Substitutions in a nanobody designed against YahA

Target, YahA: MIAKTILEQMGGHRFAAMTGSKNFIDLGIGLQMSLARNMTSANRLKVILDEVTDTYTMCFYRQSVTKNFGIKVKEIAKFEGVYFDMLQSIFTQVTGLYTRF

Starting nanobody (numbered sequentially, not by an antibody scheme): EVQLLESGGGEVQPGGSLRLSCAASGFILSFYRMSWYRQAPGKQREWVSTIGISGKTYYAESVKGRFTISRDNAKNTLYLQMSSLRAEDTAVYYCAKPSRGSSGPPGDEAEYAYWGQGTLVTVKP

Computed backbone of the complex, before any changes:
């Protein structure tokens, strides 16, 4: 499962405990999560594998519910061509949350 | 430390089959794109096959339909199942690992930093 691989590449259990990230959802070729309070307005992260290059796209965004119970999505930051060993550092760069000691 | 140890080579008749193994240590095999290369006597090393992080597979035209790359994540081992072998398949076969990720097409040898010692496959005339 690529979603499980992505989570392990980000630090697995320690990542979740350190950052407060939760609600991990398998997207087939990626991973989605809910973000804890952080230095941006983002409350979601998607990490999607580009199979041609074996690199990731990270999309930090805010998902909210409108007055009419619709869904609103606003992109906060996006990074393409990310090697797996940069996932944790980019996460911290955007959110201010540390993934490891 | 990264180590790659190929095995399973040998002599075989034309049309025969062999399975090559590459035992990996020092890293988690499923985190990386992994490839097989081969080098025949007097020739440049050539790309044979790649398996990506998602498990998607790619093959050189010369081996497509005859070779199958696979991996066993629990054993941290890469495989190459070879069938319908021909004299032109005679070569030393190497497994290869990039230093981090890959940003190019599967056959780009420049992206591979770690190589095994190789295992010899000889297809008899």
């Amino acid at each position: 499962m690529i979603a499980k691989t992505i989570l392990e590449q980000m630090g697995g259990h320690r990542f979740a405990a350190m950052t407060g990230s939760k609600n991990f959802i398998d997207l087939g070729i990626g991973l989605q999560m809910s973000l804890a309070r952080n230095m941006t307005s983002a409350n979601r992260l998607k990490v999607i594998l580009d199979e041609v290059t074996d690199t990731y796209t990270m999309c930090f965004y805010r998902q909210s519910v409108t007055k009419n119970f619709g869904i609103k999505v606003k992109e906060i930051a996006k990074f393409e061509g990310v090697y797996f060993d940069m996932l944790q550092s980019i996460f911290t760069q955007v959110t201010g949350l540390y993934t490891r000691f | 430390e990264v180590q790659l140890l190929e095995s399973g080579g040998g002599e075989v008749q034309p049309g025969g089959s062999l399975r090559l193994s590459c035992a990996a240590s020092g890293f988690i095999l499923s985190f990386y794109r992994m490839s097989w290369y081969r080098q025949a006597p007097g020739k440049q090393r050539e790309w044979v096959s790649t398996i990506g992080i998602s498990g998607k597979t790619y093959y050189a035209e010369s081996v497509k339909g005859r070779f199958t790359i696979s991996r066993d994540n629990a054993k941290n081992t890469l495989y190459l199942q070879m069938s319908s072998l021909r004299a032109e398949d005679t070569a030393v076969y190497y497994c290869a690992k990039p230093s981090r990720g890959s940003s190019g097409p599967p056959g780009d040898e420049a992206e591979y930093a770690y190589w095994g010692q190789g295992t010899l496959v000889t297809v008899k005339p």

All structures and binding outcomes described here are computed predictions rather than measurements.

Step 1. The binder receives R33A in CDR1 and S102P in CDR3. R33 forms a salt bridge with target D54 and a hydrogen bond to the backbone of target V52, while S102 grazes target T53, D54, T55 and Y83. This binder is predicted to be a far weaker hit than the starting design. A33 makes neither polar interaction, and P102 stays peripheral. Loss of the arginine is a likely cause, although the two effects are not separated.

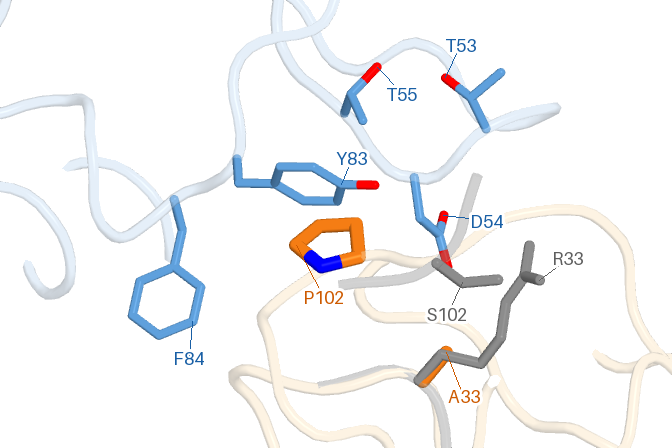
R33A and S102P near target T53, D54 and Y83, with the old binder overlaid on the new pose, old side chains in gray, new ones in orange and target residues in blue. The close-ups each come from a single predicted structure, whose polar contacts are dashed; the text counts only contacts that most of the models share.

Step 2. Y32E and R33S alter adjacent CDR1 residues, which contact target F84 and target V52 and D54, respectively. The pair is annotated as strongly affinity-reducing in the prediction. E32 still meets F84 and S33 hydrogen-bonds to D54, but the salt bridge and the bond to V52 disappear. Those losses may add to the cost of placing a carboxylate against a nonpolar ring.

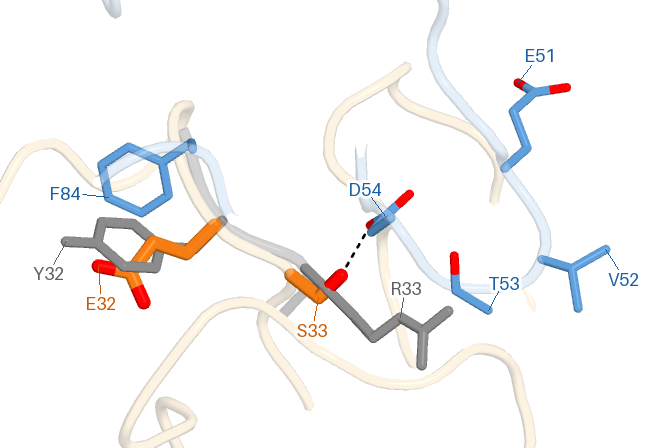
Y32E and R33S with target V52, D54 and F84.

Step 3. I53F and S54P change CDR2, where I53 rests against target D54 and bonds to it through its backbone, and S54 hydrogen-bonds to target E51. Modelling places the variant far below the running best, still the starting design. Its position on the target is too uncertain to assign contacts. Proline lacks the serine hydroxyl and restricts the backbone, while phenylalanine adds bulk, so either could disrupt the loop's fit.

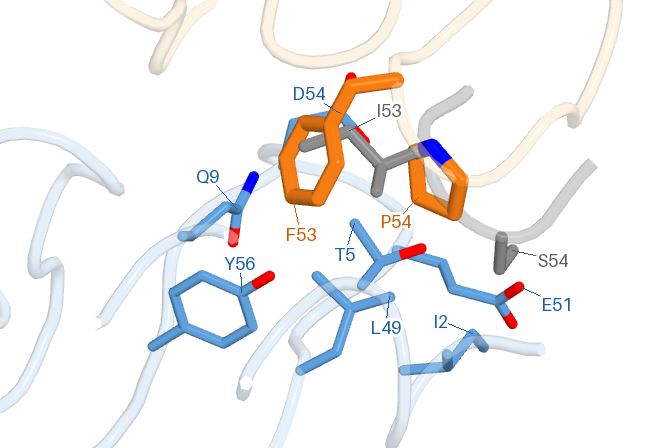
I53F and S54P with target I2, L49, E51 and D54.

Step 4. F31W enlarges a CDR1 side chain that lies against target T5, E8, Q9 and F84. The variant is predicted to bind more tightly than the running best, and F31W is carried forward. W31 retains the contacts with E8, Q9 and F84, while binder I53 now reaches target L49 and binder S54 reaches target I2. The broader indole probably covers this helical surface better and may help seat CDR2.

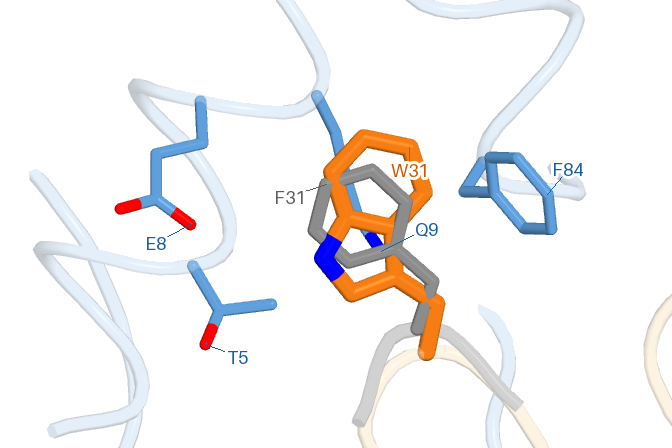
F31W with target T5, E8, Q9 and F84.

Step 5. W31S puts a small polar residue in place of the indole that touches target E8, Q9 and F84. The substitution sharply lowers predicted affinity. S31 hydrogen-bonds to Q9 and still meets F84, but loses E8. The new bond apparently cannot replace the surface that the ring buries.

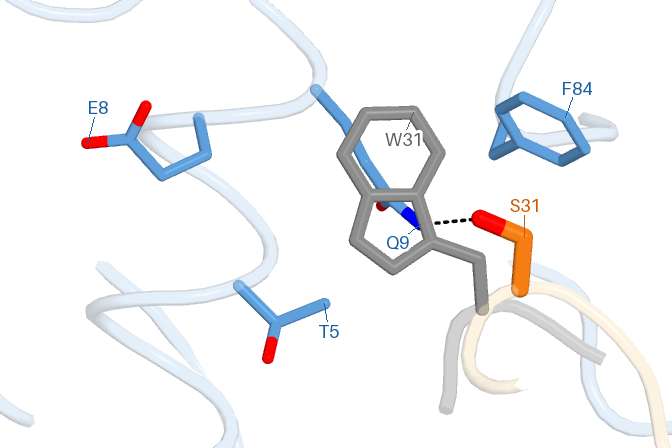
W31S with target E8, Q9 and F84.

Step 6. S54D replaces the CDR2 serine that contacts target I2 and hydrogen-bonds to target E51. The resulting binder is modelled as a much weaker hit than the running best. The new aspartate touches target L49 and sits close to the like charge of E51. Binder I53 loses its backbone bond to target D54, although it gains target I2 and binder R33 gains a bond to the E51 backbone. Repulsion between the carboxylates probably outweighs these gains.

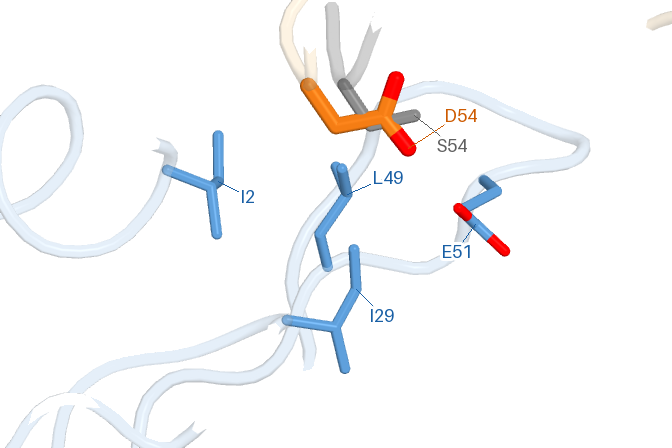
S54D with target I2, L49 and E51.

Step 7. W31R exchanges the binder's ring on target E8, Q9 and F84 for a flexible cation. The computed effect is strongly affinity-reducing. R31 only brushes Q9 and forms no salt bridge with E8, suggesting that length and positive charge are poor substitutes for a flat aromatic face.

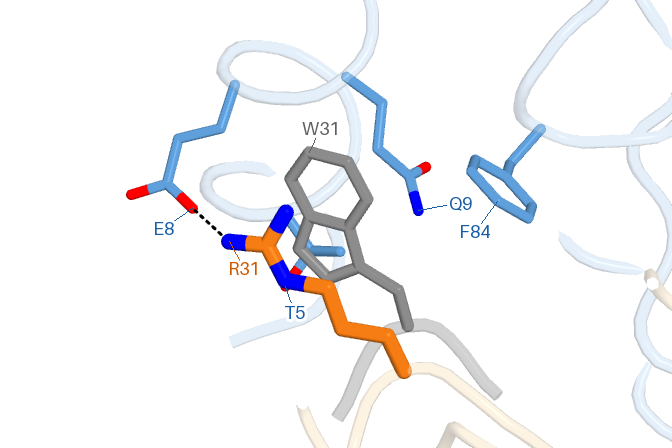
W31R with target E8, Q9 and F84.

Step 8. R33K alters the binder residue that pairs with target D54 and bonds to the target V52 backbone. The prediction puts it below the running best. K33 stays in contact with D54 but makes neither the salt bridge nor the hydrogen bond. Charge alone seems insufficient, probably because arginine's branched guanidinium can engage both partners at once.

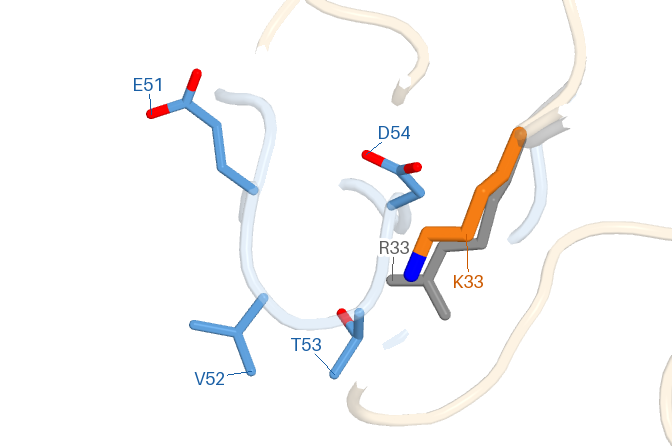
R33K with target V52, T53 and D54.

Step 9. W31H is combined with G104I in CDR3. Binder W31 covers target E8, Q9 and F84, whereas G104 has only marginal contact with target V52. The pair is flagged as probably far looser than the running best. H31 keeps Q9 and F84 but loses E8, I104 remains marginal, and binder S54 loses target I2. The smaller, more polar ring is a plausible cause, though a cost from replacing the glycine cannot be excluded.

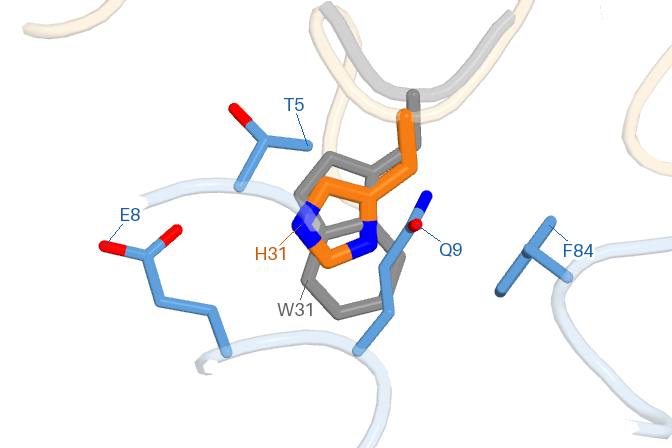
W31H with target E8, Q9 and F84.

Step 10. W31Q introduces a neutral amide where the binder's tryptophan meets target E8, Q9 and F84. This greatly lowers modelled affinity. Q31 retains only F84, consistent with a narrow, polar side chain leaving much of the patch uncovered.

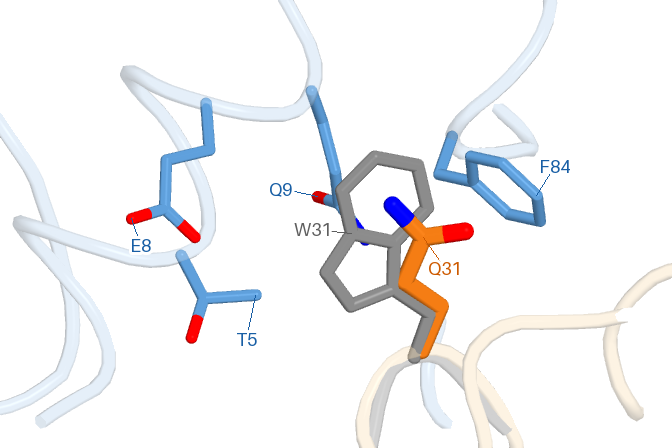
W31Q with target E8, Q9 and F84.

Step 11. R100Y replaces a CDR3 arginine that lies along target Y83 and forms a salt bridge with target D85. The binder is predicted to be a weaker hit than the running best. Y100 touches both residues but cannot form the ion pair, which is therefore likely to be the useful feature here.

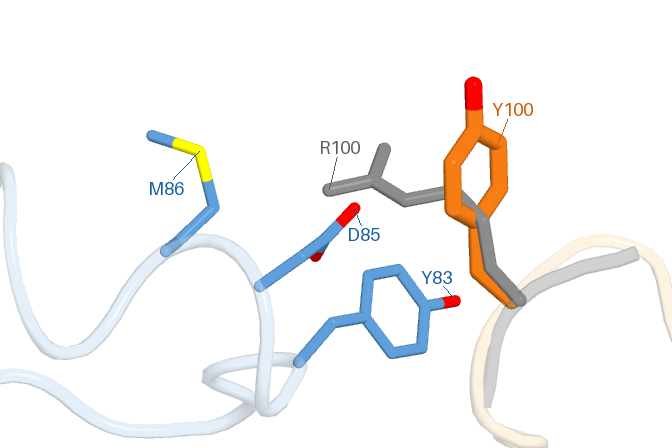
R100Y with target Y83, D85 and M86.

Step 12. S102G and D108G remove two CDR3 side chains. S102 skims target T53, D54, T55 and Y83, and D108 has no persistent partner on the target. The pair is predicted to be affinity-enhancing, and both substitutions join F31W in the running best. G102 forms a backbone-to-backbone hydrogen bond with target T53, while G108 remains unengaged. Binder R33 also gains contact with T53, and binder P105 with target V52. Glycine may let the loop approach more closely, and removing an aspartate may suit this acidic site, but neither substitution is tested alone.

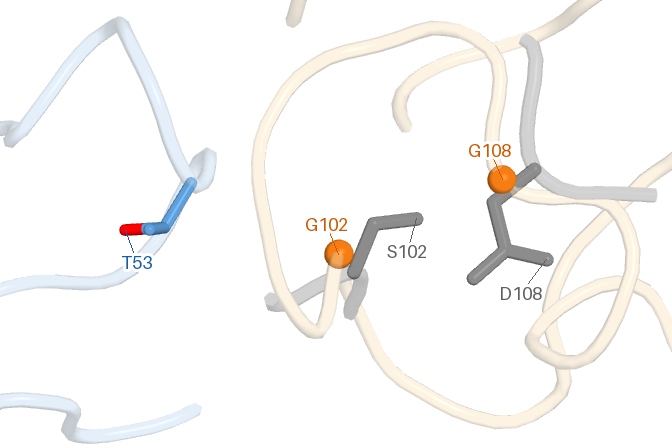
S102G and D108G with target T53.

Step 13. W31L substitutes an aliphatic side chain for the binder's indole on target E8, Q9 and F84. Computation ranks it far below the running best. L31 keeps only Q9, and binder I53 loses target L49. Hydrophobicity alone thus appears inadequate without the size and shape of the ring.

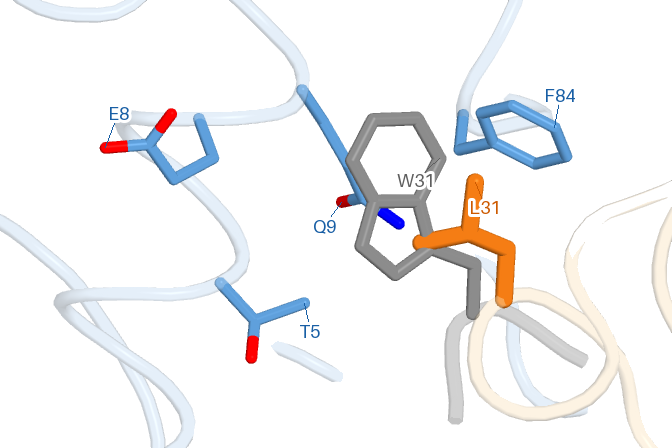
W31L with target E8, Q9 and F84.

Step 14. M34S changes a CDR1 residue that makes no lasting contact with the target. Its predicted binding is about the same as that of the running best, and it is not carried forward. S34 also stays out of the interface. Binder K56 gains target E51 while binder R33 loses target T53, small shifts that may offset each other.

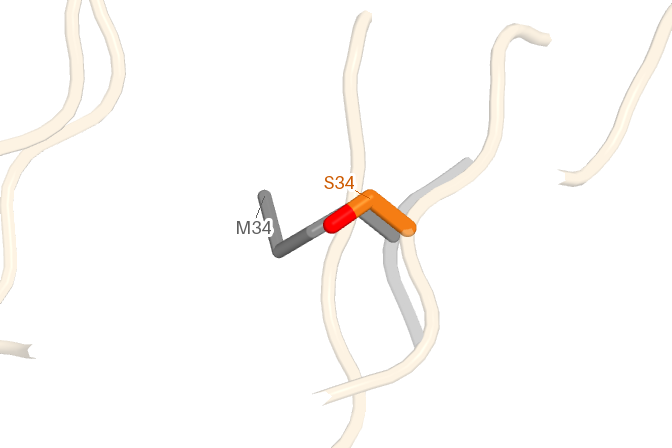
M34S, with no target residue near enough to be drawn.

Step 15. L29F enlarges another CDR1 residue with no stable target contact. The substitution raises predicted affinity and enters the running best. F29 does not engage the target either, but binder K56 gains target E51. In CDR3, the backbone bond to target T53 passes from G102 to S103, and the contact with target V52 passes from P105 to P106. An indirect effect on loop shape is possible, but the contacts do not clearly explain the gain.

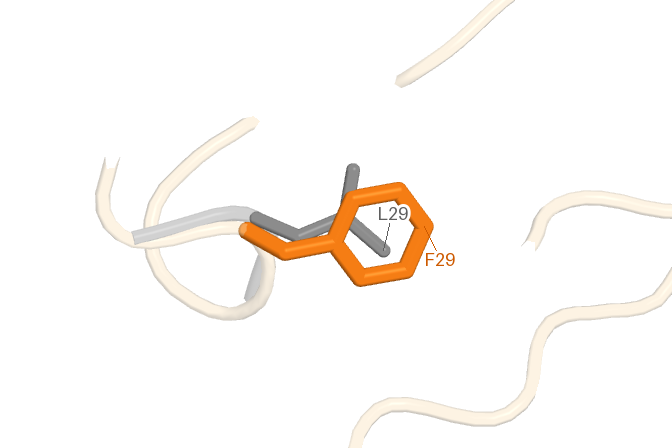
L29F, with no target residue close enough to appear.

Step 16. Y32A and P105S are made together. Binder Y32 leans on target F84, and P105 now only grazes target V52 and T53. This binder is expected to be a weaker hit than the running best. A32 has no sustained target contact and S105 stays marginal, while binder R33 gains a bond to the target E51 backbone. Lost aromatic packing is the likelier cause, although removing the proline may also loosen CDR3.

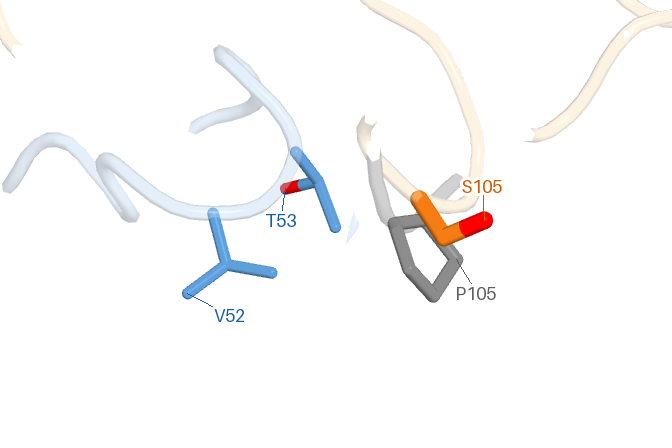
P105S with target V52 and T53.

Step 17. G102K adds a long, charged side chain where CDR3 passes lightly over target T53, D54, T55 and Y83. Modelling places it far below the running best. K102 reaches Y83, but the backbone bonds from binder I53 to target D54 and from binder S103 to target T53 are lost. The added bulk probably pushes the binder away from this target loop.

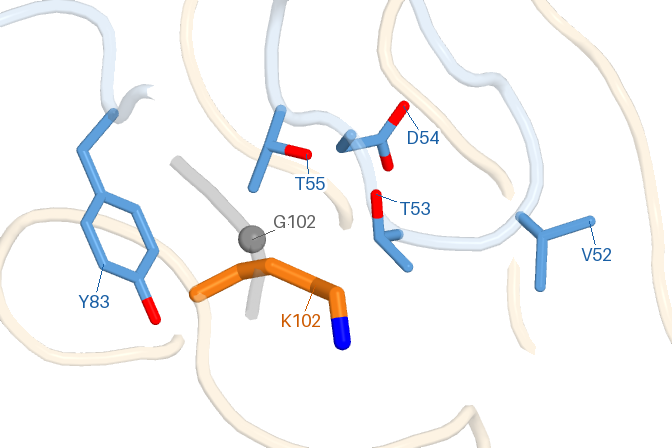
G102K with target T53, D54, T55 and Y83.

The best design overall is that of step 15, which carries L29F, F31W, S102G and D108G. It is predicted to bind far better than the starting nanobody, and its interface is modelled with confidence.

Final nanobody: EVQLLESGGGEVQPGGSLRLSCAASGFIFSWYRMSWYRQAPGKQREWVSTIGISGKTYYAESVKGRFTISRDNAKNTLYLQMSSLRAEDTAVYYCAKPSRGGSGPPGGEAEYAYWGQGTLVTVKP

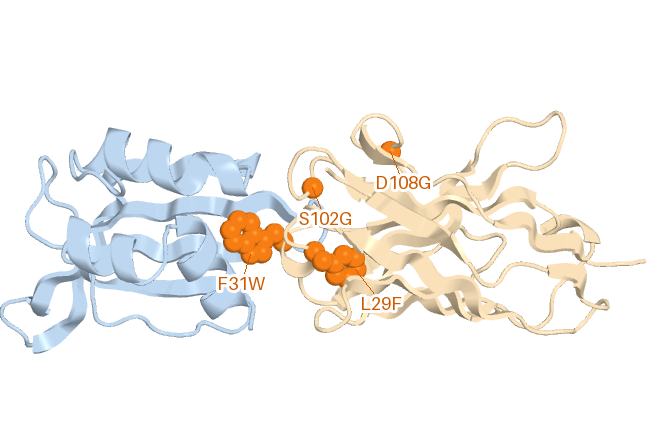
The final complex, with the target in pale blue, the binder in pale orange and the side chains that differ from the start as orange spheres.

The predictions favor a binder that combines aromatic packing on the target's helices with polar contacts to its acidic E51 to D54 segment. Tryptophan is the best residue tried at binder position 31, where it covers target E8, Q9 and F84, and binder Y32 probably helps by also meeting F84. Arginine is preferred at binder position 33, for target D54 and the V52 backbone, and at position 100, for target Y83 and D85. In CDR2, nonpolar I53 contacts target I2 and L49, and the small hydroxyl side chain of S54 bonds to target E51, which binder K56 and Y58 also engage.

The favored CDR3 has glycines at 102 and 108, supported only as a pair, with S103 bonded to the target T53 backbone and P106 against target V52. Phenylalanine at binder position 29 appears to help indirectly. The predictions argue against smaller or nonaromatic residues at binder position 31, replacement of either arginine (even by lysine at 33), negative charge at 54 and a bulky residue such as lysine at 102.